# Tuning a helical minibinder against a ferritin-like diiron protein

The target, a bacterial ferritin-like diiron domain-containing protein: MGALLLFSHLDRRNRMIKHKIPNEALVEHLNRALAWELRAMLLYAHFAEYVSGIQRLHLKTFFEGEATESFDHARTVRAAISVLGGVAVTARDETPIEHTTDYRVMLQESLKTEKRAAEGYAEILKGLDDDSDLYDDMQQIYFAELRSVTEMEQLLD

The starting binder, 63 residues long: MKNEILRFLQALFERVNRLMKRYGDDDDNEFLRRIFRSAKRFIHYLYRKLMADDDDDDDDFFF

Predicted structure:
Amino acid sequence: MGALLLFSHLDRRNRMIKHKIPNEALVEHLNRALAWELRAMLLYAHFAEYVSGIQRLHLKTFFEGEATESFDHARTVRAAISVLGGVAVTARDETPIEHTTDYRVMLQESLKTEKRAAEGYAEILKGLDDDSDLYDDMQQIYFAELRSVTEMEQLLD
Amino acid sequence: MKNEILRFLQALFERVNRLMKRYGDDDDNEFLRRIFRSAKRFIHYLYRKLMADDDDDDDDFFF
């Protein structure tokens, strides 16, 4: 009775976790991305609170949105680590967060942050079978990071 | 410098991704999921080729 359902569940799991490199190496890459997302979340929450002047009318909400996206990306990456049988990190990346009230400095730091995030996801994608649900999830995050880079570059012009 | 084609590819990716979530997320729709997945991979390929016109001469990869 449950054989067809069991095959269906096993097939879904296999689609979700295909990858080309050792499980432990993939978890290591994902944990580096997770730690960076946790830092980004704190960076953007901080910038949203401290952006000052007329730019605050728009940039507070902009940075709050980026913080929310970083939280959502962290959640997706954490879930992937868990599915792979790894243990997700709980500490953010140790790179210092620079305090400022200057929106141009904030955007420069944000641009660096998103570029490094994109580089990390590009590396993860190289380790994945592109016929997998994990590849779909990482590719979606990768393109979200690329959109953020493009948008921040335009704001800095 | 901005590149309108790169922005178009980003927007197209997001549109295809939304369609995949809406129509391709069901296990019974394997065919549609494969079509949308293939479209996302192809958009990504085009994005990489456009970004890499100068970079492949000097370096590995970027966006």
């Amino acid at each position: 009775m449950g054989a067809l359902l069991l095959f269906s569940h096993l097939d879904r799991r296999n689609r979700m976790i295909k990858h080309k490199i050792p499980n432990e190496a993939l978890v290591e890459h994902l944990n580096r991305a997770l730690a960076w997302e946790l830092r980004a979340m704190l960076l953007y929450a901080h910038f949203a609170e401290y952006v000052s002047g007329i730019q605050r009318l728009h940039l507070k909400t902009f940075f709050e949105g980026e913080a929310t996206e970083s939280f959502d990306h962290a959640r997706t990456v954490r879930a992937a680590i868990s599915v792979l049988g790894g243990v997700a990190v709980t500490a953010r990346d140790e790179t210092p967060i620079e305090h400022t009230t200057d929106y141009r400095v904030m955007l420069q730091e944000s641009l660096k942050t998103e570029k490094r995030a994109a580089e990390g996801y590009a590396e993860i994608l190289k380790g994945l079978d592109d016929d997998s649900d994990l590849y779909d999830d990482m590719q979606q995050i990768y393109f979200a990071e690329l959109r953020s880079v493009t948008e921040m570059e335009q704001l800095l012009d | 410098m901005k590149n309108e084609i790169l922005r178009f590819l980003q927007a197209l990716f997001e549109r295809v991704n939304r369609l995949m979530k809406r129509y391709g997320d069901d296990d019974d729709n394997e065919f549609l999921r494969r079509i949308f997945r293939s479209a996302k991979r192809f958009i990504h390929y085009l994005y990489r080729k456009l970004m890499a016109d100068d970079d492949d001469d000097d370096d590995d990869f970027f966006f």

The site we are looking at runs from a short target loop along a helix. One end is acidic, with Asp130, Asp131, Asp133 and Asp136. In the middle sit Gln139, Gln140, Tyr142 and Phe143, followed by Leu146, Arg147 and Thr150. The binder lays two helices against this surface.

Every structure and effect here is computed rather than measured, by comparing how a structure prediction model rates the interfaces. Each mutant is built on the best design so far and judged against it.

## F13Y and R41T

The binder's Phe13, in helix 1, rests on target Gln139, Gln140 and Phe143. Its Arg41, in helix 2, pairs with Asp136, hydrogen-bonds to Gln139 and the Asp130 backbone, and leans on Tyr135. With both replaced, the modelled interface deteriorates sharply, and no reliable placement emerges. Threonine is probably too short for that network, but either mutation could be responsible.

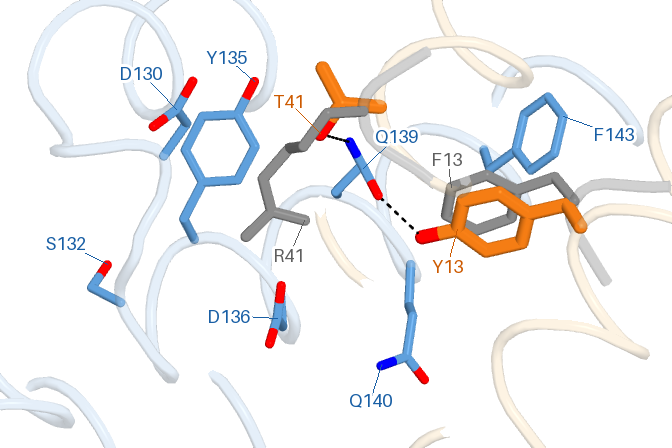
F13Y and R41T near target Asp130, Asp136, Gln139 and Phe143, with old side chains gray, new ones orange and target residues blue. The close-ups each come from a single predicted structure, whose polar contacts are dashed; only those that persist from model to model count as bonds in the text.

## R7A and N17R

In helix 1, Arg7 touches target Thr150, while Asn17 hydrogen-bonds to Gln140. This mutant scores far below the starting design and cannot be docked with confidence. Arginine may be too long for the place beside Gln140, though we cannot separate that from shortening Arg7.

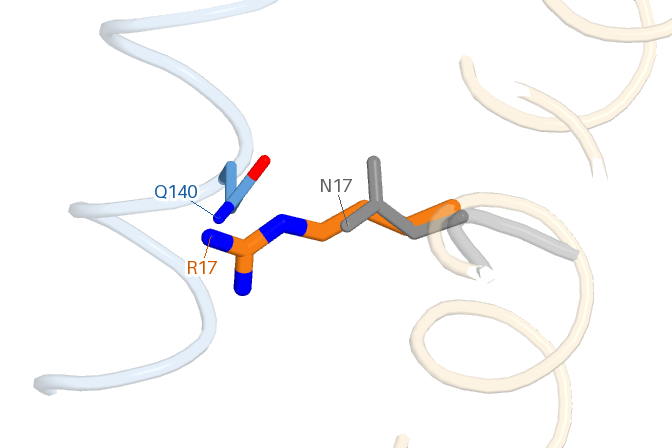
N17R overlaid on the earlier pose, beside target Gln140.

## R33Q

Arg33, in helix 2, lies close to another positive charge, the target's Arg15. The predicted effect of a neutral glutamine is strongly negative, leaving the binder's position uncertain. Removing a repulsion would ordinarily help, so the contacts do not explain this result.

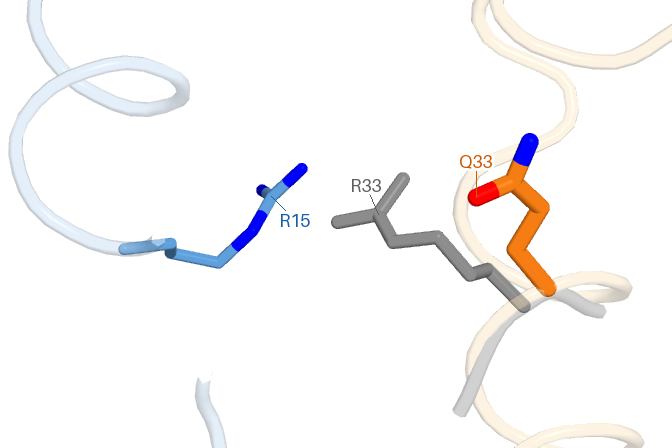
R33Q and target Arg15.

## Y47V

Further along helix 2, Tyr47 lies against target Phe143 and Leu146. Put valine there, and the modelled interface improves. Val47 keeps the Phe143 contact, while the binder's Leu6 now reaches Thr150 and its Arg7 reaches Gln154. A smaller hydrophobic side chain may let both helices settle more snugly. We carry Y47V forward.

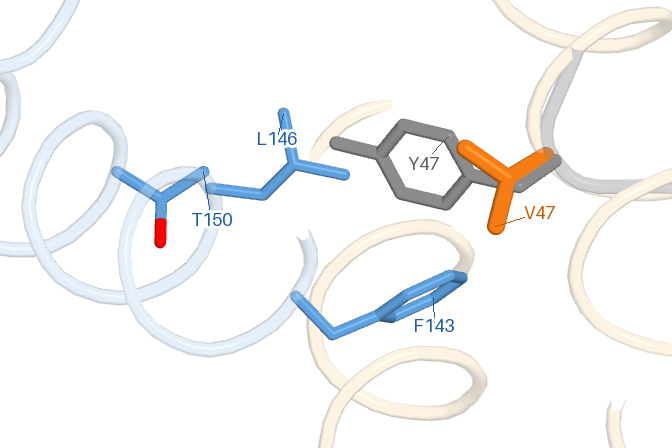
Y47V with target Phe143, Leu146 and Thr150.

## I43N and F63G

Ile43, in helix 2, contacts target Phe143, and Phe63, at the tip of the binder's tail, contacts Ala122 and Lys126. Together these mutations are predicted to diminish binding greatly, and the model finds no convincing arrangement. Both remove hydrophobic surface, so either could be the cause.

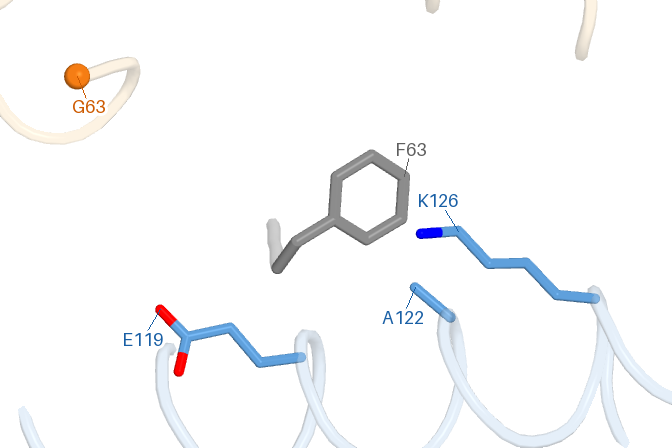
F63G overlaid on the earlier pose, near target Glu119, Ala122 and Lys126.

## R7V and E14D

Back in helix 1, Arg7 sits against target Gln154, and Glu14 forms a salt bridge with Arg147. Predicted binding is essentially unchanged. The shorter Val7 and Asp14 only graze the target, which suggests that the original contacts contribute little. We keep the best design so far.

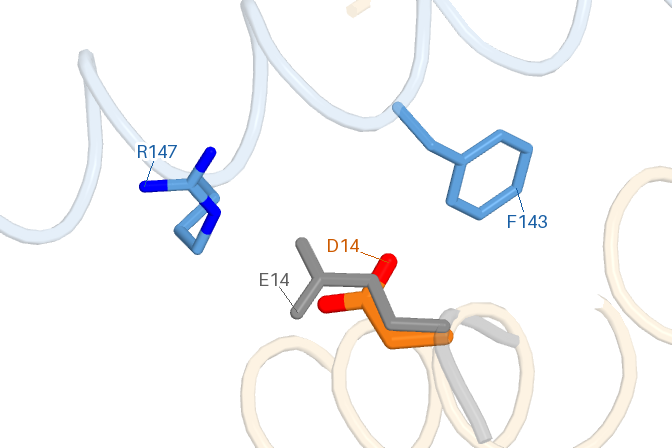
E14D with target Phe143 and Arg147.

## F13M and K40G

Here Phe13 gives up its ring over target Gln139, Gln140 and Phe143. Lys40, in helix 2, pairs with Asp136 and has a backbone-mediated hydrogen bond with Gln139. The mutant scores far below the best design so far, with no dependable pose. Glycine removes the charge and may loosen the helix, but methionine could share the blame.

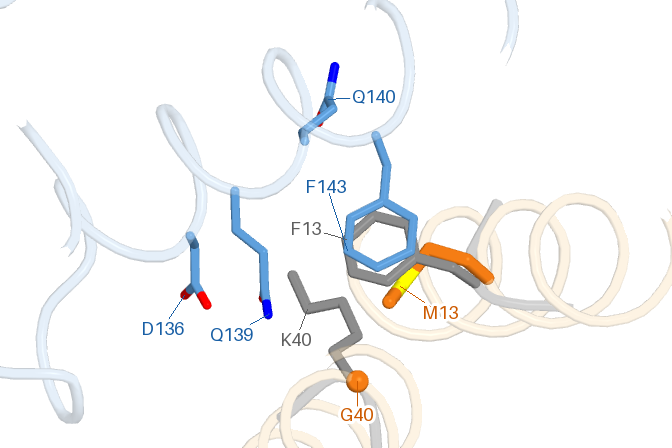
F13M and K40G overlaid on the earlier pose, near target Asp136, Gln139, Gln140 and Phe143.

## F13M

Now we change only Phe13, with those same three target neighbours. Predicted binding is reduced, though less than for the pair. Met13 holds Gln139 and Phe143 but loses Gln140, the binder shifts, and its Gln10 loses hydrogen bonds to Leu146 and Thr150. A flexible chain seems a poor substitute for the flat ring, and K40G apparently added damage of its own.

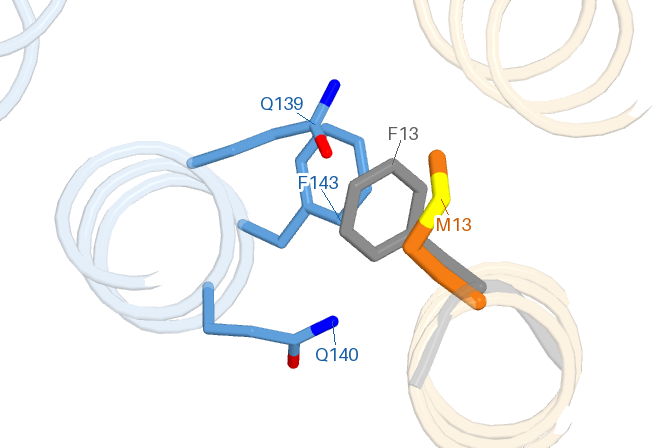
F13M with target Gln139, Gln140 and Phe143, the old binder overlaid on the new pose.

## R34V and R41Q

Both arginines belong to helix 2: Arg34 pairs with target Asp131, and Arg41 engages Asp130, Tyr135, Asp136 and Gln139. The predicted effect is strongly negative. Val34 makes no lasting contact, Gln41 just brushes Asp130, and the binder moves. Taking two positive charges away from an acidic patch is the likely reason.

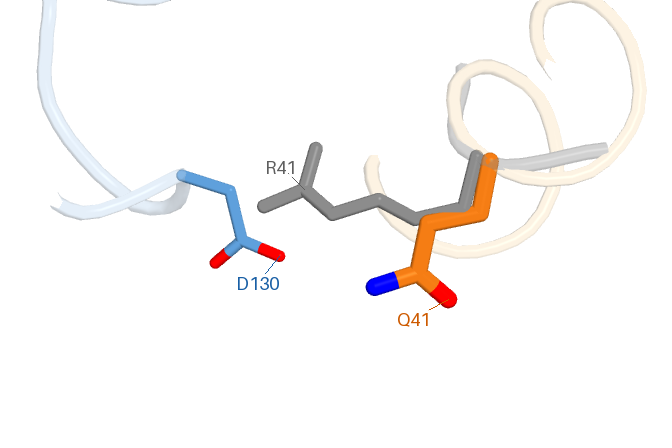
R41Q beside target Asp130, the old binder overlaid on the new pose.

## H44K and F62S

His44, in helix 2, hydrogen-bonds to target Gln139 and touches Tyr142 and Phe143. The tail's Phe62 covers Tyr142 and Leu146. The modelled interface deteriorates badly, and the binder has no well-defined position. Lysine may be unwelcome beside these aromatic rings, or the tail may need its phenylalanine.

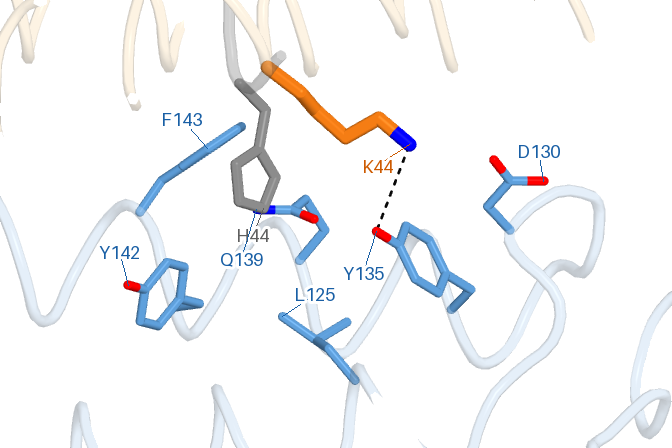
H44K with target Tyr135, Gln139, Tyr142 and Phe143.

## R34K and H44R

This time Arg34, the partner of target Asp131, keeps its charge, while His44, beside Gln139, Tyr142 and Phe143, gains one. Predicted binding is much reduced. Lys34 finds no stable partner, and in a shifted pose Arg44 reaches Asp130, Tyr135 and Gln139, leaving Tyr142 and Phe143. The acidic loop may draw the long cation out of place, though R34K could also contribute.

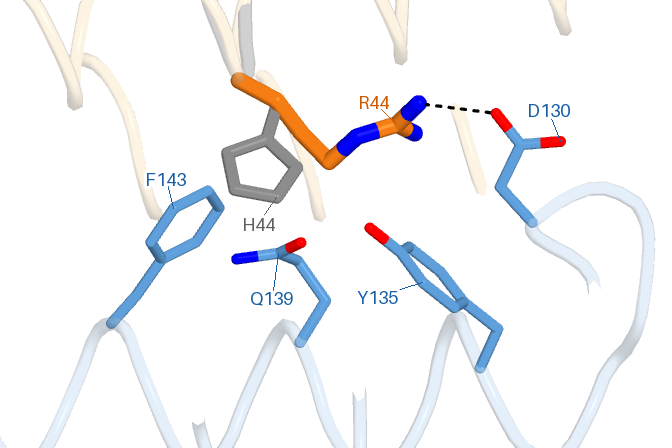
H44R with target Asp130, Tyr135, Gln139 and Phe143, the old binder overlaid on the new pose.

## E14W and M20K

In helix 1, Glu14 pairs with target Arg147, and Met20 only skims Asp136. This mutant scores well below the best design so far, by a large margin. Trp14 lands on Gln140, Lys20 forms salt bridges with Asp133 and Asp136, and the binder moves, breaking Gln10's hydrogen bonds to Leu146 and Thr150. The new salt bridges apparently cannot make up for the displacement.

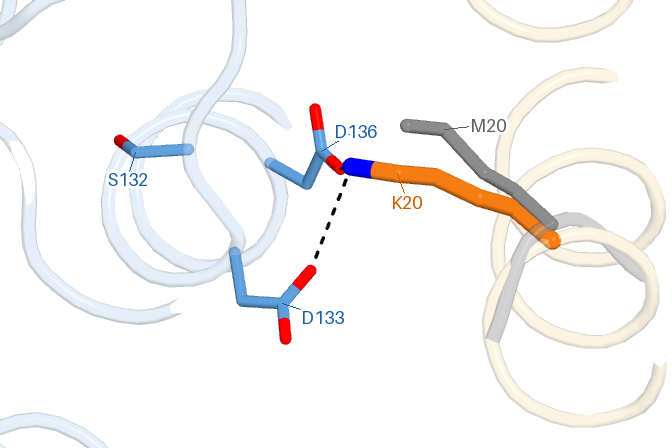
M20K with target Ser132, Asp133 and Asp136, the old binder overlaid on the new pose.

## Q10D and R34F

Gln10, in helix 1, rests on target Leu146 and hydrogen-bonds to its backbone and to Thr150; Arg34 pairs with Asp131. The combination is predicted to diminish binding severely, with no trustworthy pose. A charge beside leucine and a greasy ring beside aspartate are both plausible mismatches.

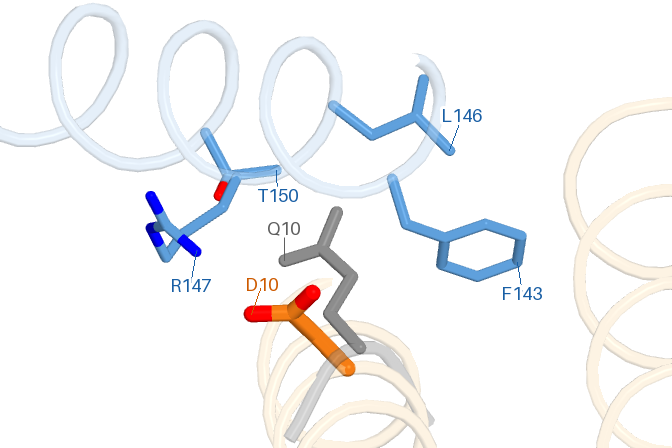
Q10D overlaid on the earlier pose, near target Phe143, Leu146, Arg147 and Thr150.

## F13Y

This mutation simply adds a hydroxyl to the Phe13 ring that sits on target Gln139, Gln140 and Phe143. The modelled interface deteriorates drastically, and the binder can no longer be placed reliably. Perhaps there is no room or bonding partner for the hydroxyl. F13Y could therefore account for the earlier result with R41T.

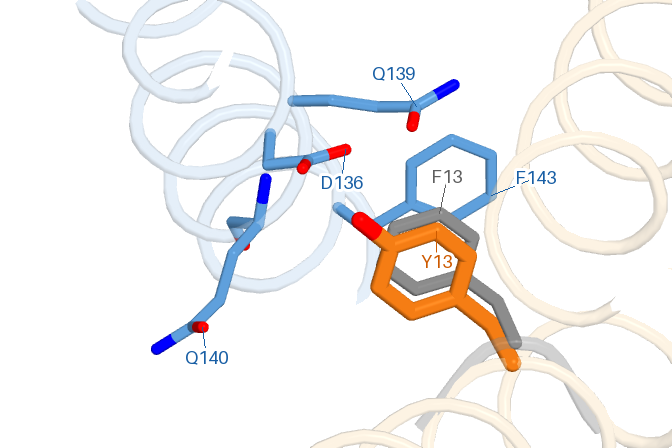
F13Y overlaid on the earlier pose, near target Asp136, Gln139, Gln140 and Phe143.

## Q10I and H44Q

We return to Gln10, hydrogen-bonded to target Leu146 and Thr150, and His44, against Gln139, Tyr142 and Phe143. This pair is predicted to boost binding. Ile10 nestles against Leu146 and Arg147, Gln44 retains the Gln139 hydrogen bond and the Tyr142 contact, and the binder's Val47 now touches Tyr142 too. Hydrophobic packing may outweigh the lost hydrogen bonds, but neither mutation is tested alone. Both join Y47V.

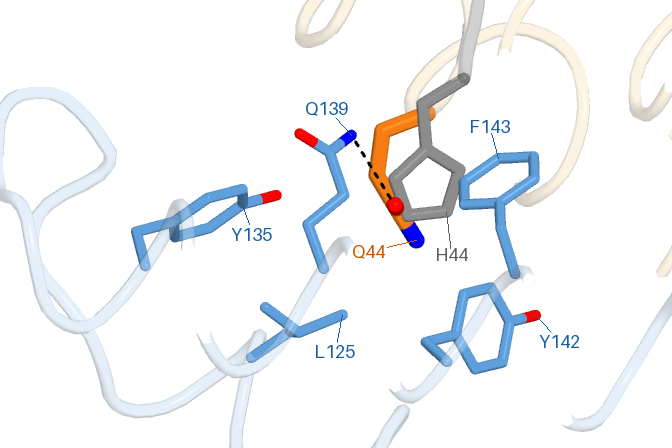
H44Q with target Tyr135, Gln139, Tyr142 and Phe143.

## R37M

Arg37, in helix 2, forms salt bridges with target Asp131, Asp133 and Asp136. With methionine, the predicted effect is negative. Met37 has no persistent contact, and the binder's Arg41 loses its bonds to Asp136 and Gln139, although Lys40 picks up Asp136. This acidic cluster seems to need the positive charge.

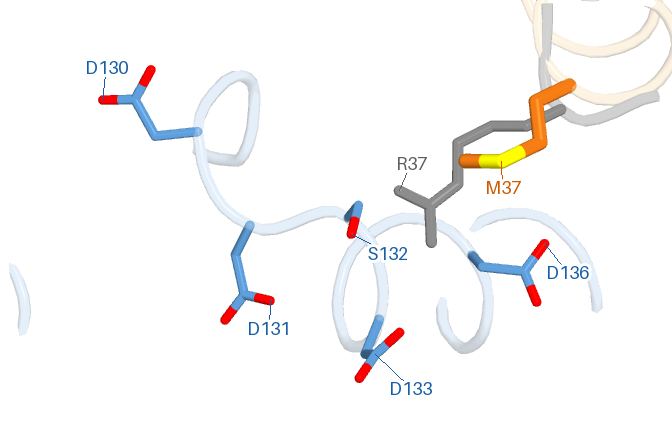
R37M with target Asp131, Asp133 and Asp136.

## N3K

Near the start of helix 1, Asn3 only grazes target Glu153. Lysine leaves predicted binding about the same. It hardly reaches Glu153 either, so the opposite charges are probably too loosely associated to matter. We keep Asn3.

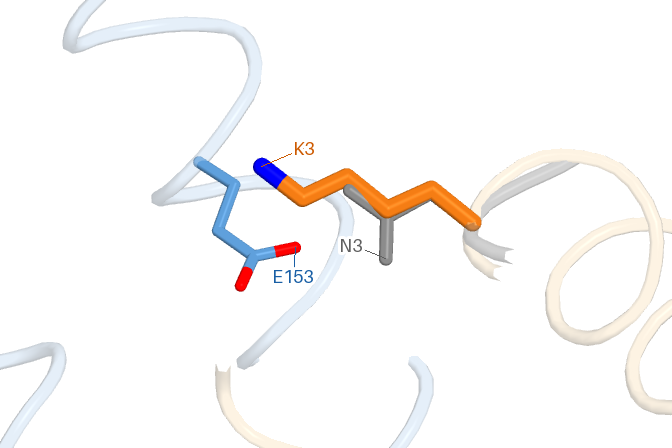
N3K beside target Glu153.

## N3H and A11P

Asn3 and Ala11, both in helix 1, make only glancing contact with target Glu153 and Arg147, respectively. The mutant scores far below the best design so far and yields no credible pose. Proline in mid-helix is the natural suspect, since it disrupts backbone hydrogen bonding, though N3H is not tested separately.

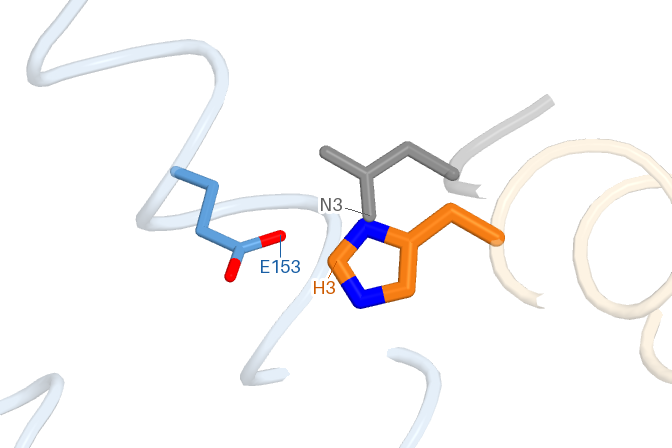
N3H beside target Glu153.

## What this target wants from a binder

The best design overall carries Q10I, H44Q and Y47V. It scores far above the start, and its interface is predicted with confidence.

Its sequence: MKNEILRFLIALFERVNRLMKRYGDDDDNEFLRRIFRSAKRFIQYLVRKLMADDDDDDDDFFF

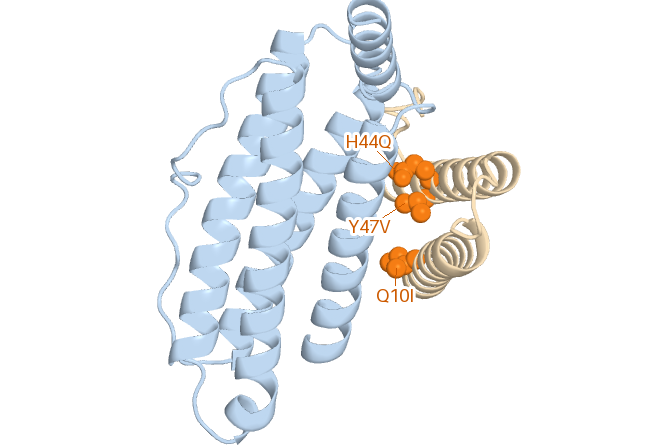
The final complex, with the target pale blue, the binder pale orange and side chains that differ from the start as orange spheres.

The predictions favor a hydrophobic centre around target Phe143. Binder position 13 prefers phenylalanine to methionine or tyrosine, and position 47 prefers compact valine to tyrosine, with Ile43 packing alongside. Isoleucine at 10, against Leu146 and Arg147, and glutamine at 44, bonded to Gln139, are favored as a pair.

At the target's acidic end, the predictions favor arginine at binder position 37 and, less directly, retaining Arg41 and Lys40. Arg33 is also worth keeping, for reasons that remain unclear. Positions 3, 7 and 14 tolerate some substitutions.

The things to avoid, judging from paired mutations, are long cations at 17 or 44, glycine or proline within the helices, and stripping hydrophobic side chains from position 43 and the tail. New salt bridges are no guarantee of better predicted binding, especially when the binder shifts as they form.